# Mutating a minibinder against a cupin domain

Target, a cupin domain from the Klebsiella/Raoultella group: MIGHLRYLGLLLPLFTFSSSAAEQNPAVQIAPAGSQNAVYGPAENFTGRVRVDPLFKPDNEISVSGAYVTFEPGARSAWHTHPAGQRLIVTSGVGLTQQAGQPVQVIRTGDVVSCPAGVKHWHGGCPWQCNDASGDYRDCGWQKR

Starting binder, 64 residues: DSKYLKVLTLNFYPDDDGDDEKEYTLTPRYYYGDDVDYAIFTLTVTKGGVTSTVRTTRVYLPKQ

The predicted pose of the binder on its target:
Amino acid sequence: MIGHLRYLGLLLPLFTFSSSAAEQNPAVQIAPAGSQNAVYGPAENFTGRVRVDPLFKPDNEISVSGAYVTFEPGARSAWHTHPAGQRLIVTSGVGLTQQAGQPVQVIRTGDVVSCPAGVKHWHGGCPWQCNDASGDYRDCGWQKR
Amino acid sequence: DSKYLKVLTLNFYPDDDGDDEKEYTLTPRYYYGDDVDYAIFTLTVTKGGVTSTVRTTRVYLPKQ
């Protein structure tokens, strides 16, 4: 689990594939929609099926990685932290998140979840029985783990 | 309704430059129409007076 916390931030920026920038001028780069390969999250970091669609890696100008992440119902991340925090924008559906020591909270499309640096948390898809407008997730069996 | 949770994740990493720290702002803009409501989120990064941006596509919001 502890290794997962450090390596969860490794999804996008960890491969050393940098071109030889010393000889070439910077240029605008476009990654067309759908051109970057999706990966499924490894079982060390996720329960259930979680699809990761990378968008961008950190570089000298921005210290942020971006990805779209799709959780099947009941799929979730492991407990983890981020070294300088995380913002999570819900783009579709309803899910759950929890900070260590706090109750589970429902997150809905349009919500922004702000996860401070070093704060242990997880997030994931709501099981289908808990995906209602009332937000009463307590009957959905999330505590199987 | 979709039973999948879809998110855009923005993971932040420490900056060891020392002098000019990067500043980040995540700004929503909401659009309300007769049939469709949506938001567009913009991440703005500022370092040494230079600004860069990244924007989402439309995030369609449920009607009330």
């Amino acid at each position: 689990m502890i290794g997962h916390l450090r390596y969860l931030g490794l999804l996008l920026p960890l491969f050393t594939f940098s071109s030889s920038a010393a000889e070439q001028n910077p240029a605008v780069q476009i990654a067309p929609a759908g051109s970057q390969n999706a990966v499924y999250g490894p079982a060390e970091n996720f329960t259930g099926r979680v699809r990761v669609d990378p968008l961008f890696k950190p570089d000298n100008e921005i210290s942020v990685s971006g990805a779209y992440v799709t959780f099947e119902p009941g799929a979730r991340s492991a407990w983890h932290t981020h070294p300088a925090g995380q913002r999570l924008i819900v783009t579709s559906g309803v899910g759950l998140t929890q900070q260590a020591g706090q109750p589970v909270q429902v997150i809905r499309t349009g919500d922004v979840v702000s996860c401070p640096a070093g704060v242990k948390h997880w997030h994931g898809g709501c099981p289908w029985q808990c995906n209602d407008a009332s937000g009463d997730y307590r009957d959905c069996g999330w505590q199987k783990r | 309704d979709s039973k999948y949770l879809k998110v855009l994740t923005l993971n932040f990493y420490p900056d060891d430059d020392g002098d000019d720290e990067k500043e980040y702002t995540l700004t929503p803009r909401y659009y309300y129409g007769d049939d469709v409501d949506y938001a567009i989120f913009t991440l703005t990064v500022t370092k040494g007076g230079v600004t860069s941006t990244v924007r989402t596509t439309r995030v369609y919001l449920p009607k009330q």

The binder's first strand lies between two target strands, pairing its backbone with Ser65 to Phe71 on one side and Gly85 to Ser92 on the other. Its remaining strands and loops reach target residues including Ile62, Ile89 and Val112.

Every structure and binding effect here comes from computer prediction, not measurement. Each candidate mutates the current lead, initially the starting binder, and is compared with it.

## Lys6Gln

What does a neutral amide do in the first strand?

Result: Binding is expected to stay about the same. Gln6 keeps the lysine's backbone bonds to target Thr91 and Ser92, adds hydrogen bonds to Thr70 and Thr91, and touches Tyr68, with no evident benefit.

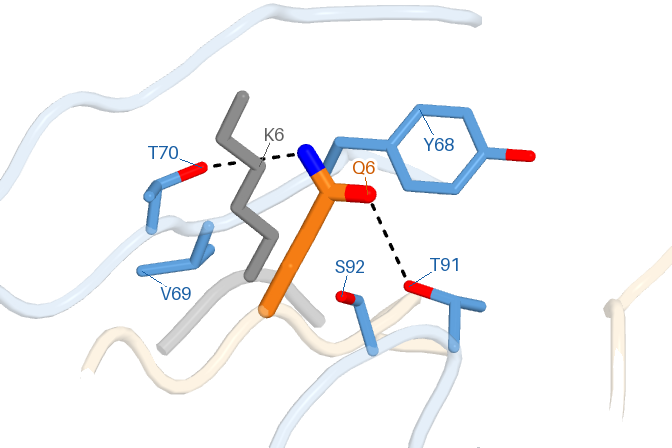
Lys6Gln beside target Tyr68, Thr70, Thr91 and Ser92, with the old side chain gray, the new one orange and the target blue. Each close-up shows one of several predicted models, with close polar atoms joined by dashes; the text follows the consensus of the predictions, so the two can differ.

## Ser2Ala

Does a hydroxyl near the binder's N-terminus matter?

Result: No real change is predicted. Both serine and alanine only graze target Gly93, so there is probably little to lose.

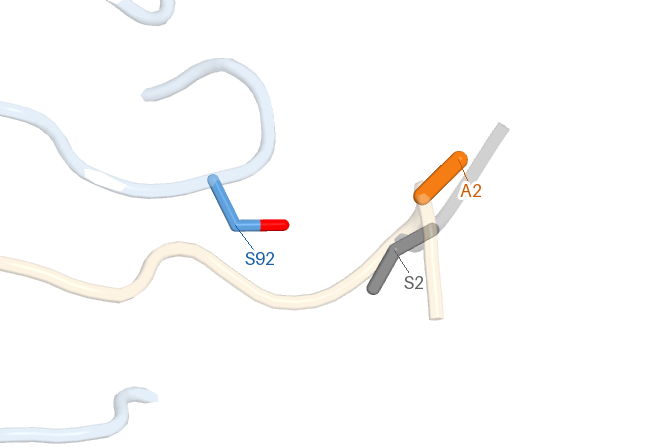
Ser2Ala with target Ser92.

## Tyr4Met

What if this loop's aromatic ring becomes a flexible chain?

Result: The expected effect is negligible. Met4 still lies against target Thr70 and Glu72, and the lost contact with Pro73 seems dispensable.

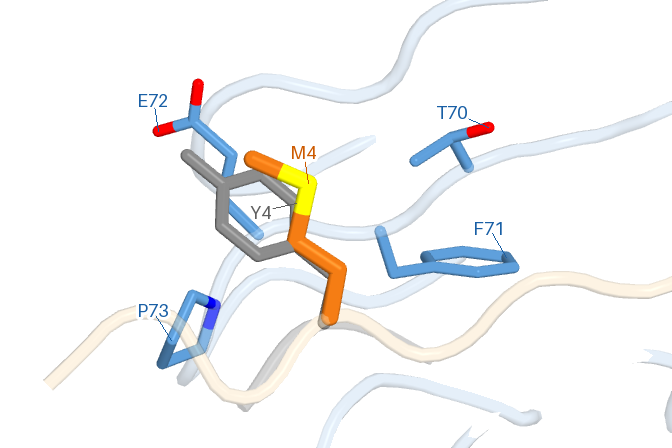
Tyr4Met beside target Thr70 to Pro73.

## Leu5Tyr, Leu8Gly, Phe12Asp and Leu43Val

How do three first-strand mutations and one in the third strand combine?

Result: They are expected to hurt greatly, and the model cannot place the binder reliably. Glycine removes the side chain that covered target Tyr68 and Ile89, while aspartate puts charge where a ring met Val64. Either could be costly, but no mutation can be singled out.

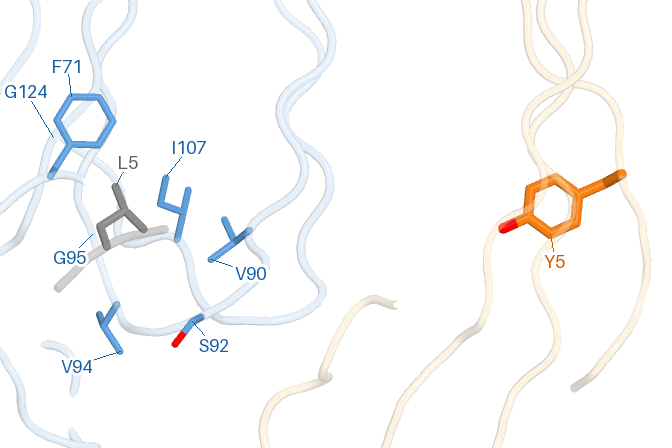
Leu5Tyr, laid onto the earlier design's pose, near target Phe71, Val90, Val94 and Ile107.

## Lys6Ser

What happens with a short polar residue at position 6?

Result: Predicted binding holds level. Ser6 gives up contact with target Thr70 but retains the backbone bonds to Thr91 and Ser92. As with glutamine, the backbone appears to do the work.

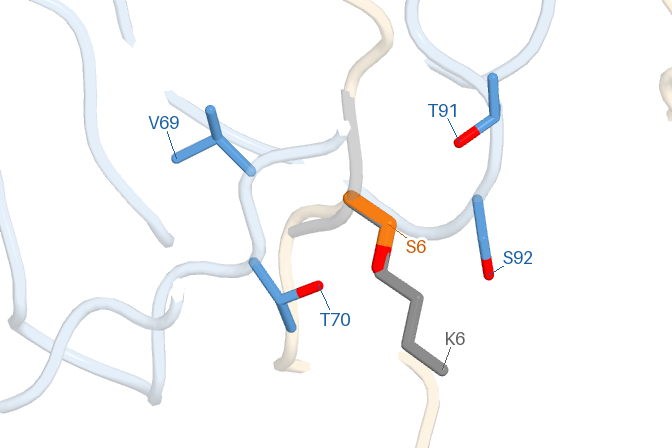
Lys6Ser beside target Val69, Thr70, Thr91 and Ser92.

## Lys6Gly, Leu8Met, Asn11Trp and Thr56Val

How does the binder respond when the first strand gains glycine, methionine and tryptophan, and the fourth gains valine?

Result: This set is expected to hurt. The first strand slips by two residues: Met8 takes over Lys6's bonds to target Thr91 and Ser92, and binder Val7 replaces Leu5 opposite Phe71. Trp11 lies among target Val69, Phe71, Leu88 and His123, while Val56 has no lasting contact. The bulky tryptophan may favor the slip, though it is not tested alone.

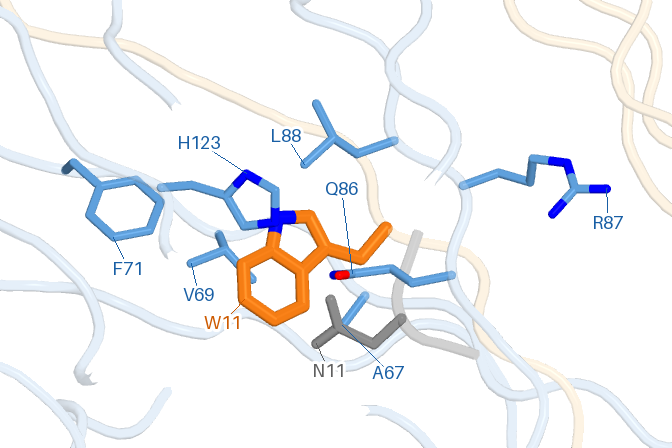
Asn11Trp near target Val69, Phe71, Leu88 and His123, with the old binder laid onto the new pose.

## Leu10Met

What does an unbranched hydrophobic residue do late in the first strand?

Result: It is expected to make little difference. Met10 keeps the backbone pairing with target Arg87 but loses leucine's packing against Val64 and Arg87. Binder Leu43 now reaches Val64, perhaps compensating.

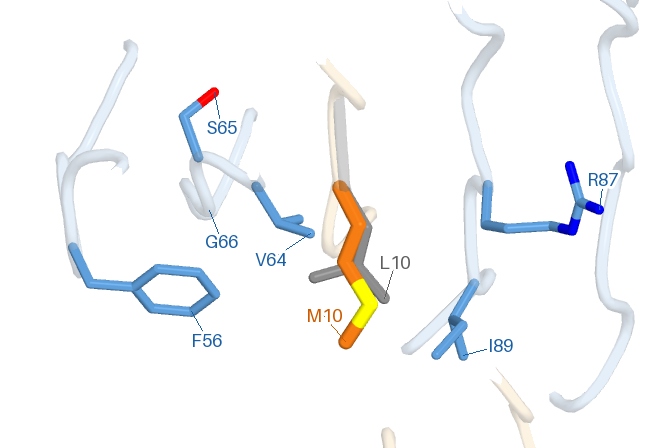
Leu10Met near target Phe56, Val64, Arg87 and Ile89.

## Leu5Tyr

How does tyrosine at the start of the first strand fare alone?

Result: It is expected to help, and becomes the current lead. Tyr5 keeps leucine's contacts, including target Phe71, Val90 and Val94, reaches Ile107, and hydrogen-bonds to His123. The ring likely fills this largely hydrophobic pocket better while its hydroxyl finds a partner. The earlier setback involving Tyr5 therefore probably arose from its companion mutations.

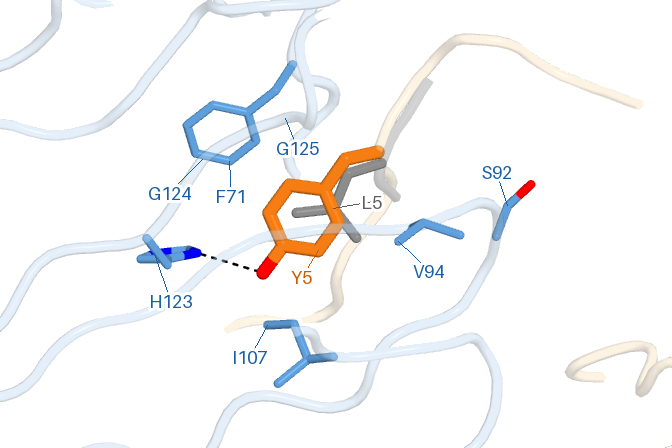
Leu5Tyr among target Phe71, Val94, Ile107 and His123.

## Lys3Leu, Leu10Val, Phe41Leu and Tyr60Arg

What follows from shrinking two hydrophobic side chains and relocating a positive charge?

Result: The combination is expected to hurt. Val10 loses packing on target Val64 and Arg87, Leu41 loses Val112, and binder Lys22 lets go of Glu61 to Ser63. Leu3 gains target Gln129, while Arg60 only brushes Thr91. Thinner packing is a plausible cause.

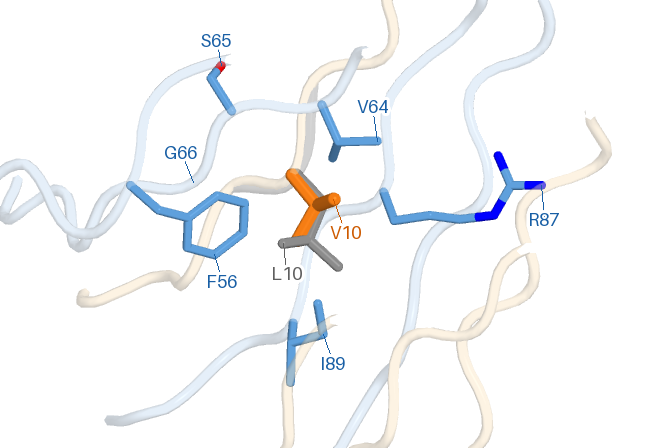
Leu10Val near target Phe56, Val64, Arg87 and Ile89.

## Leu61Val

What does a shorter side chain do in the binder's final loop?

Result: Valine is expected to hurt. Both residues rest against target Thr109, so the contacts do not explain the loss.

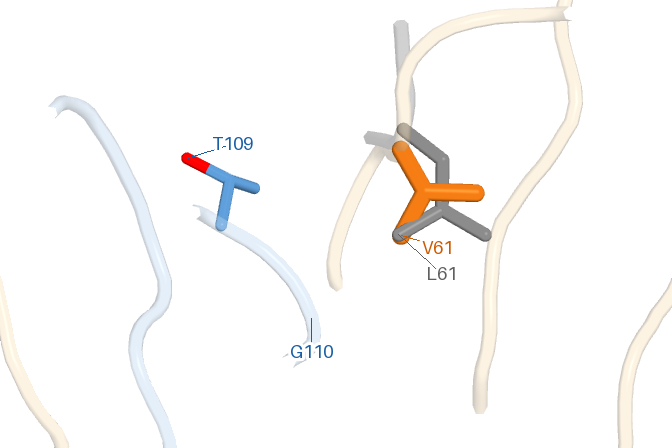
Leu61Val beside target Thr109 and Gly110.

## Lys3Tyr

Does an aromatic ring in the N-terminal loop change anything?

Result: Predicted binding is essentially unchanged. Like lysine, tyrosine merely skims target Pro73.

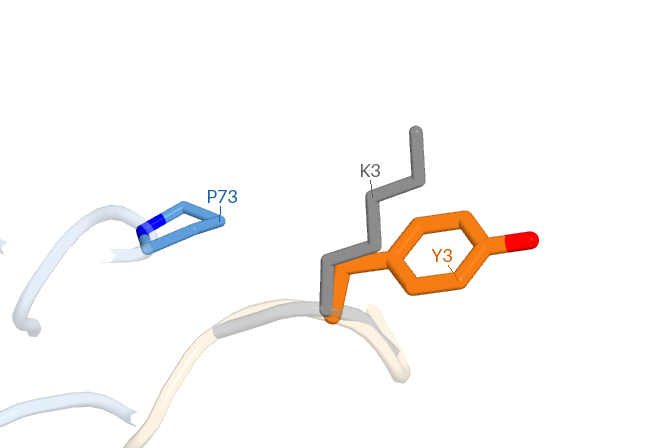
Lys3Tyr beside target Pro73.

## Thr57Ser

What does removing a methyl group from the fourth strand do?

Result: The expected effect is neutral. Both small hydroxyl residues make only glancing contact with target Tyr68.

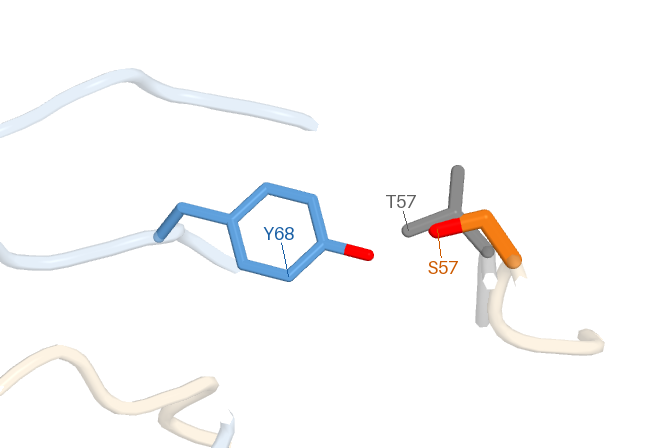
Thr57Ser beside target Tyr68.

## Tyr4His, Phe12Met, Phe41Leu and Leu43Val

How does the binder fare with three aromatic residues replaced and a leucine shortened?

Result: These mutations are expected to hurt. His4 adds a hydrogen bond to target Glu72, but Met12 and Val43 both lose Val64, Met12 also loses Gln86, and Leu41 loses Val112. Binder Lys22 disengages too. Reduced hydrophobic cover may outweigh the new bond.

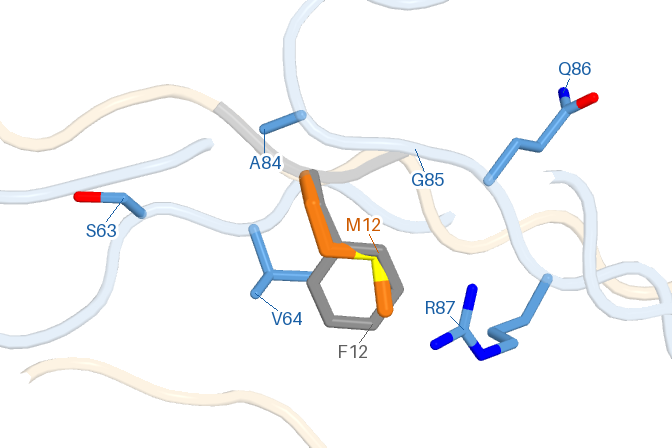
Phe12Met near target Val64 and Ala84 to Arg87.

## Lys22Leu

What if a charged loop residue becomes hydrophobic?

Result: The mutation is expected to help and joins the current lead. Leu22 drops lysine's contact with target Glu61 and its bond to Ser63, keeping only Ile62. Binder Val54 now meets Ile62 in place of Val45, and binder Arg55 reaches target Phe56. A better hydrophobic fit around Ile62 may explain the gain.

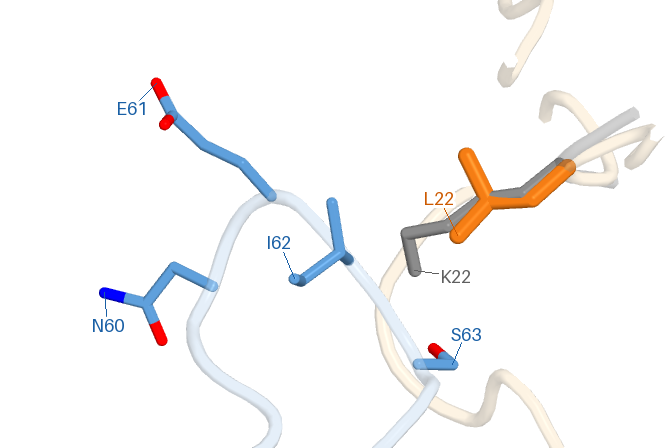
Lys22Leu beside target Asn60 to Ser63.

## Thr57Lys

What does a long, charged residue do at position 57?

Result: A large loss of binding is expected. Lys57, like threonine, scarcely meets target Tyr68, but binder Val54 and Arg55 lose their contacts with Ile62 and Phe56. Since serine is tolerated, length or charge may disturb the fourth strand's seating.

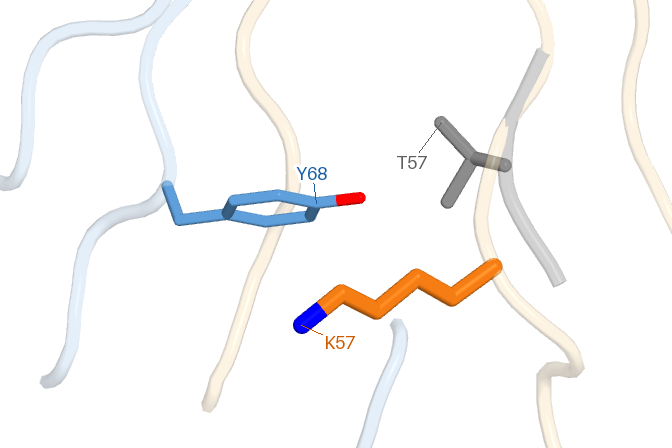
Thr57Lys near target Tyr68, with the old binder laid onto the new pose.

## Lys3Pro, Thr9Asp, Leu22Lys and Phe41Tyr

How do a loop proline, a first-strand acid, a restored lysine and a third-strand hydroxyl work together?

Result: They are expected to help, and all four enter the current lead. Asp9 keeps its backbone pairing with target Ala67, trading threonine's extra bond there and its Val69 contact for a hydrogen bond to Gln86. Tyr41 preserves phenylalanine's packing and bonds to the target's Gly110 backbone. Lys22 regains target Glu61 and Ser63, while Pro3 loosens contact with Pro73. The new polar bonds may contribute, but credit belongs to the set.

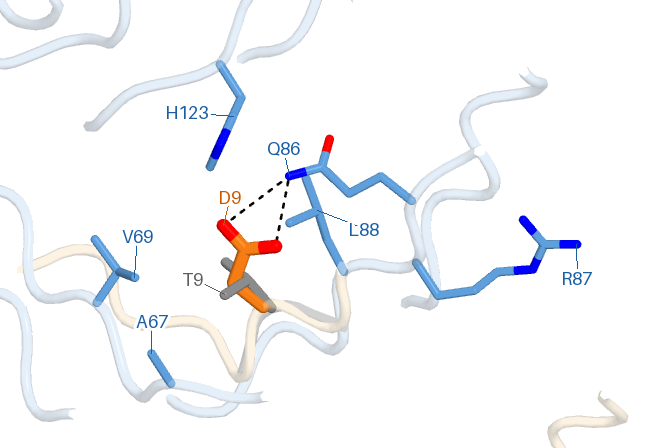
Thr9Asp near target Ala67, Val69, Gln86, Leu88 and His123.

## Asp1Tyr, Leu10Val, Tyr24Gln and Arg55Gln

What comes of a terminal tyrosine plus smaller residues in three strands?

Result: This candidate is expected to hurt badly. Tyr1 settles against target Gln129, but Val10 loses Phe56, Gln24 abandons Ser63 and Val64, and Gln55 leaves target Leu55 and Phe56. These losses cluster on one flank and may compound one another.

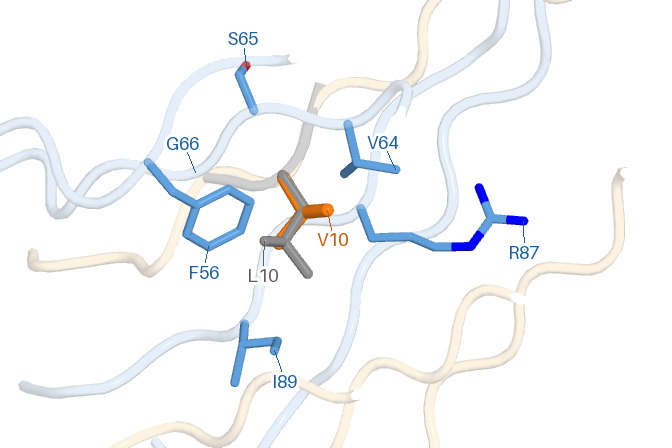
Leu10Val near target Phe56, Val64, Arg87 and Ile89.

## The final design

The best design carries Lys3Pro, Leu5Tyr, Thr9Asp and Phe41Tyr, with position 22 back to lysine. Its interface is modelled with confidence, and it is predicted to bind far better than the starting binder.

Final binder: DSPYYKVLDLNFYPDDDGDDEKEYTLTPRYYYGDDVDYAIYTLTVTKGGVTSTVRTTRVYLPKQ

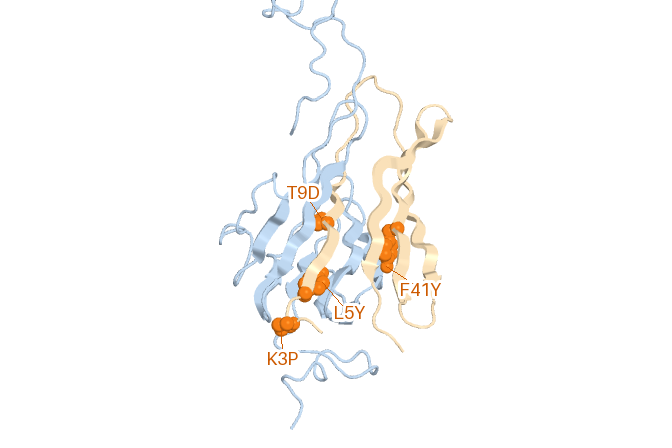
The whole final complex, with the target pale blue, the binder pale orange and side chains that differ from the start as orange spheres.

## What this target wants

The predictions favor a binder strand, positions 5 to 13, paired in register with both neighboring target strands. Tyrosine at position 5 has the clearest support, filling the pocket at target Phe71 and bonding to His123. Position 6 accepts lysine, glutamine or serine, and positions 2 to 4 tolerate the single mutations tried.

Combined mutations suggest keeping large hydrophobic residues at binder positions 8, 10 and 12, and Tyr24 and Arg55 on the flank near target Phe56 and Val64. Binder Asp9, facing Gln86, and Tyr41, covering Ile89 and Val112, are favored as part of a set. Position 22 can be leucine or lysine, depending on context.

The predictions argue against lysine at position 57, where small hydroxyl residues suit, and valine at 61. They also disfavor shrinking several interface side chains at once, or combinations that slide the first strand out of register.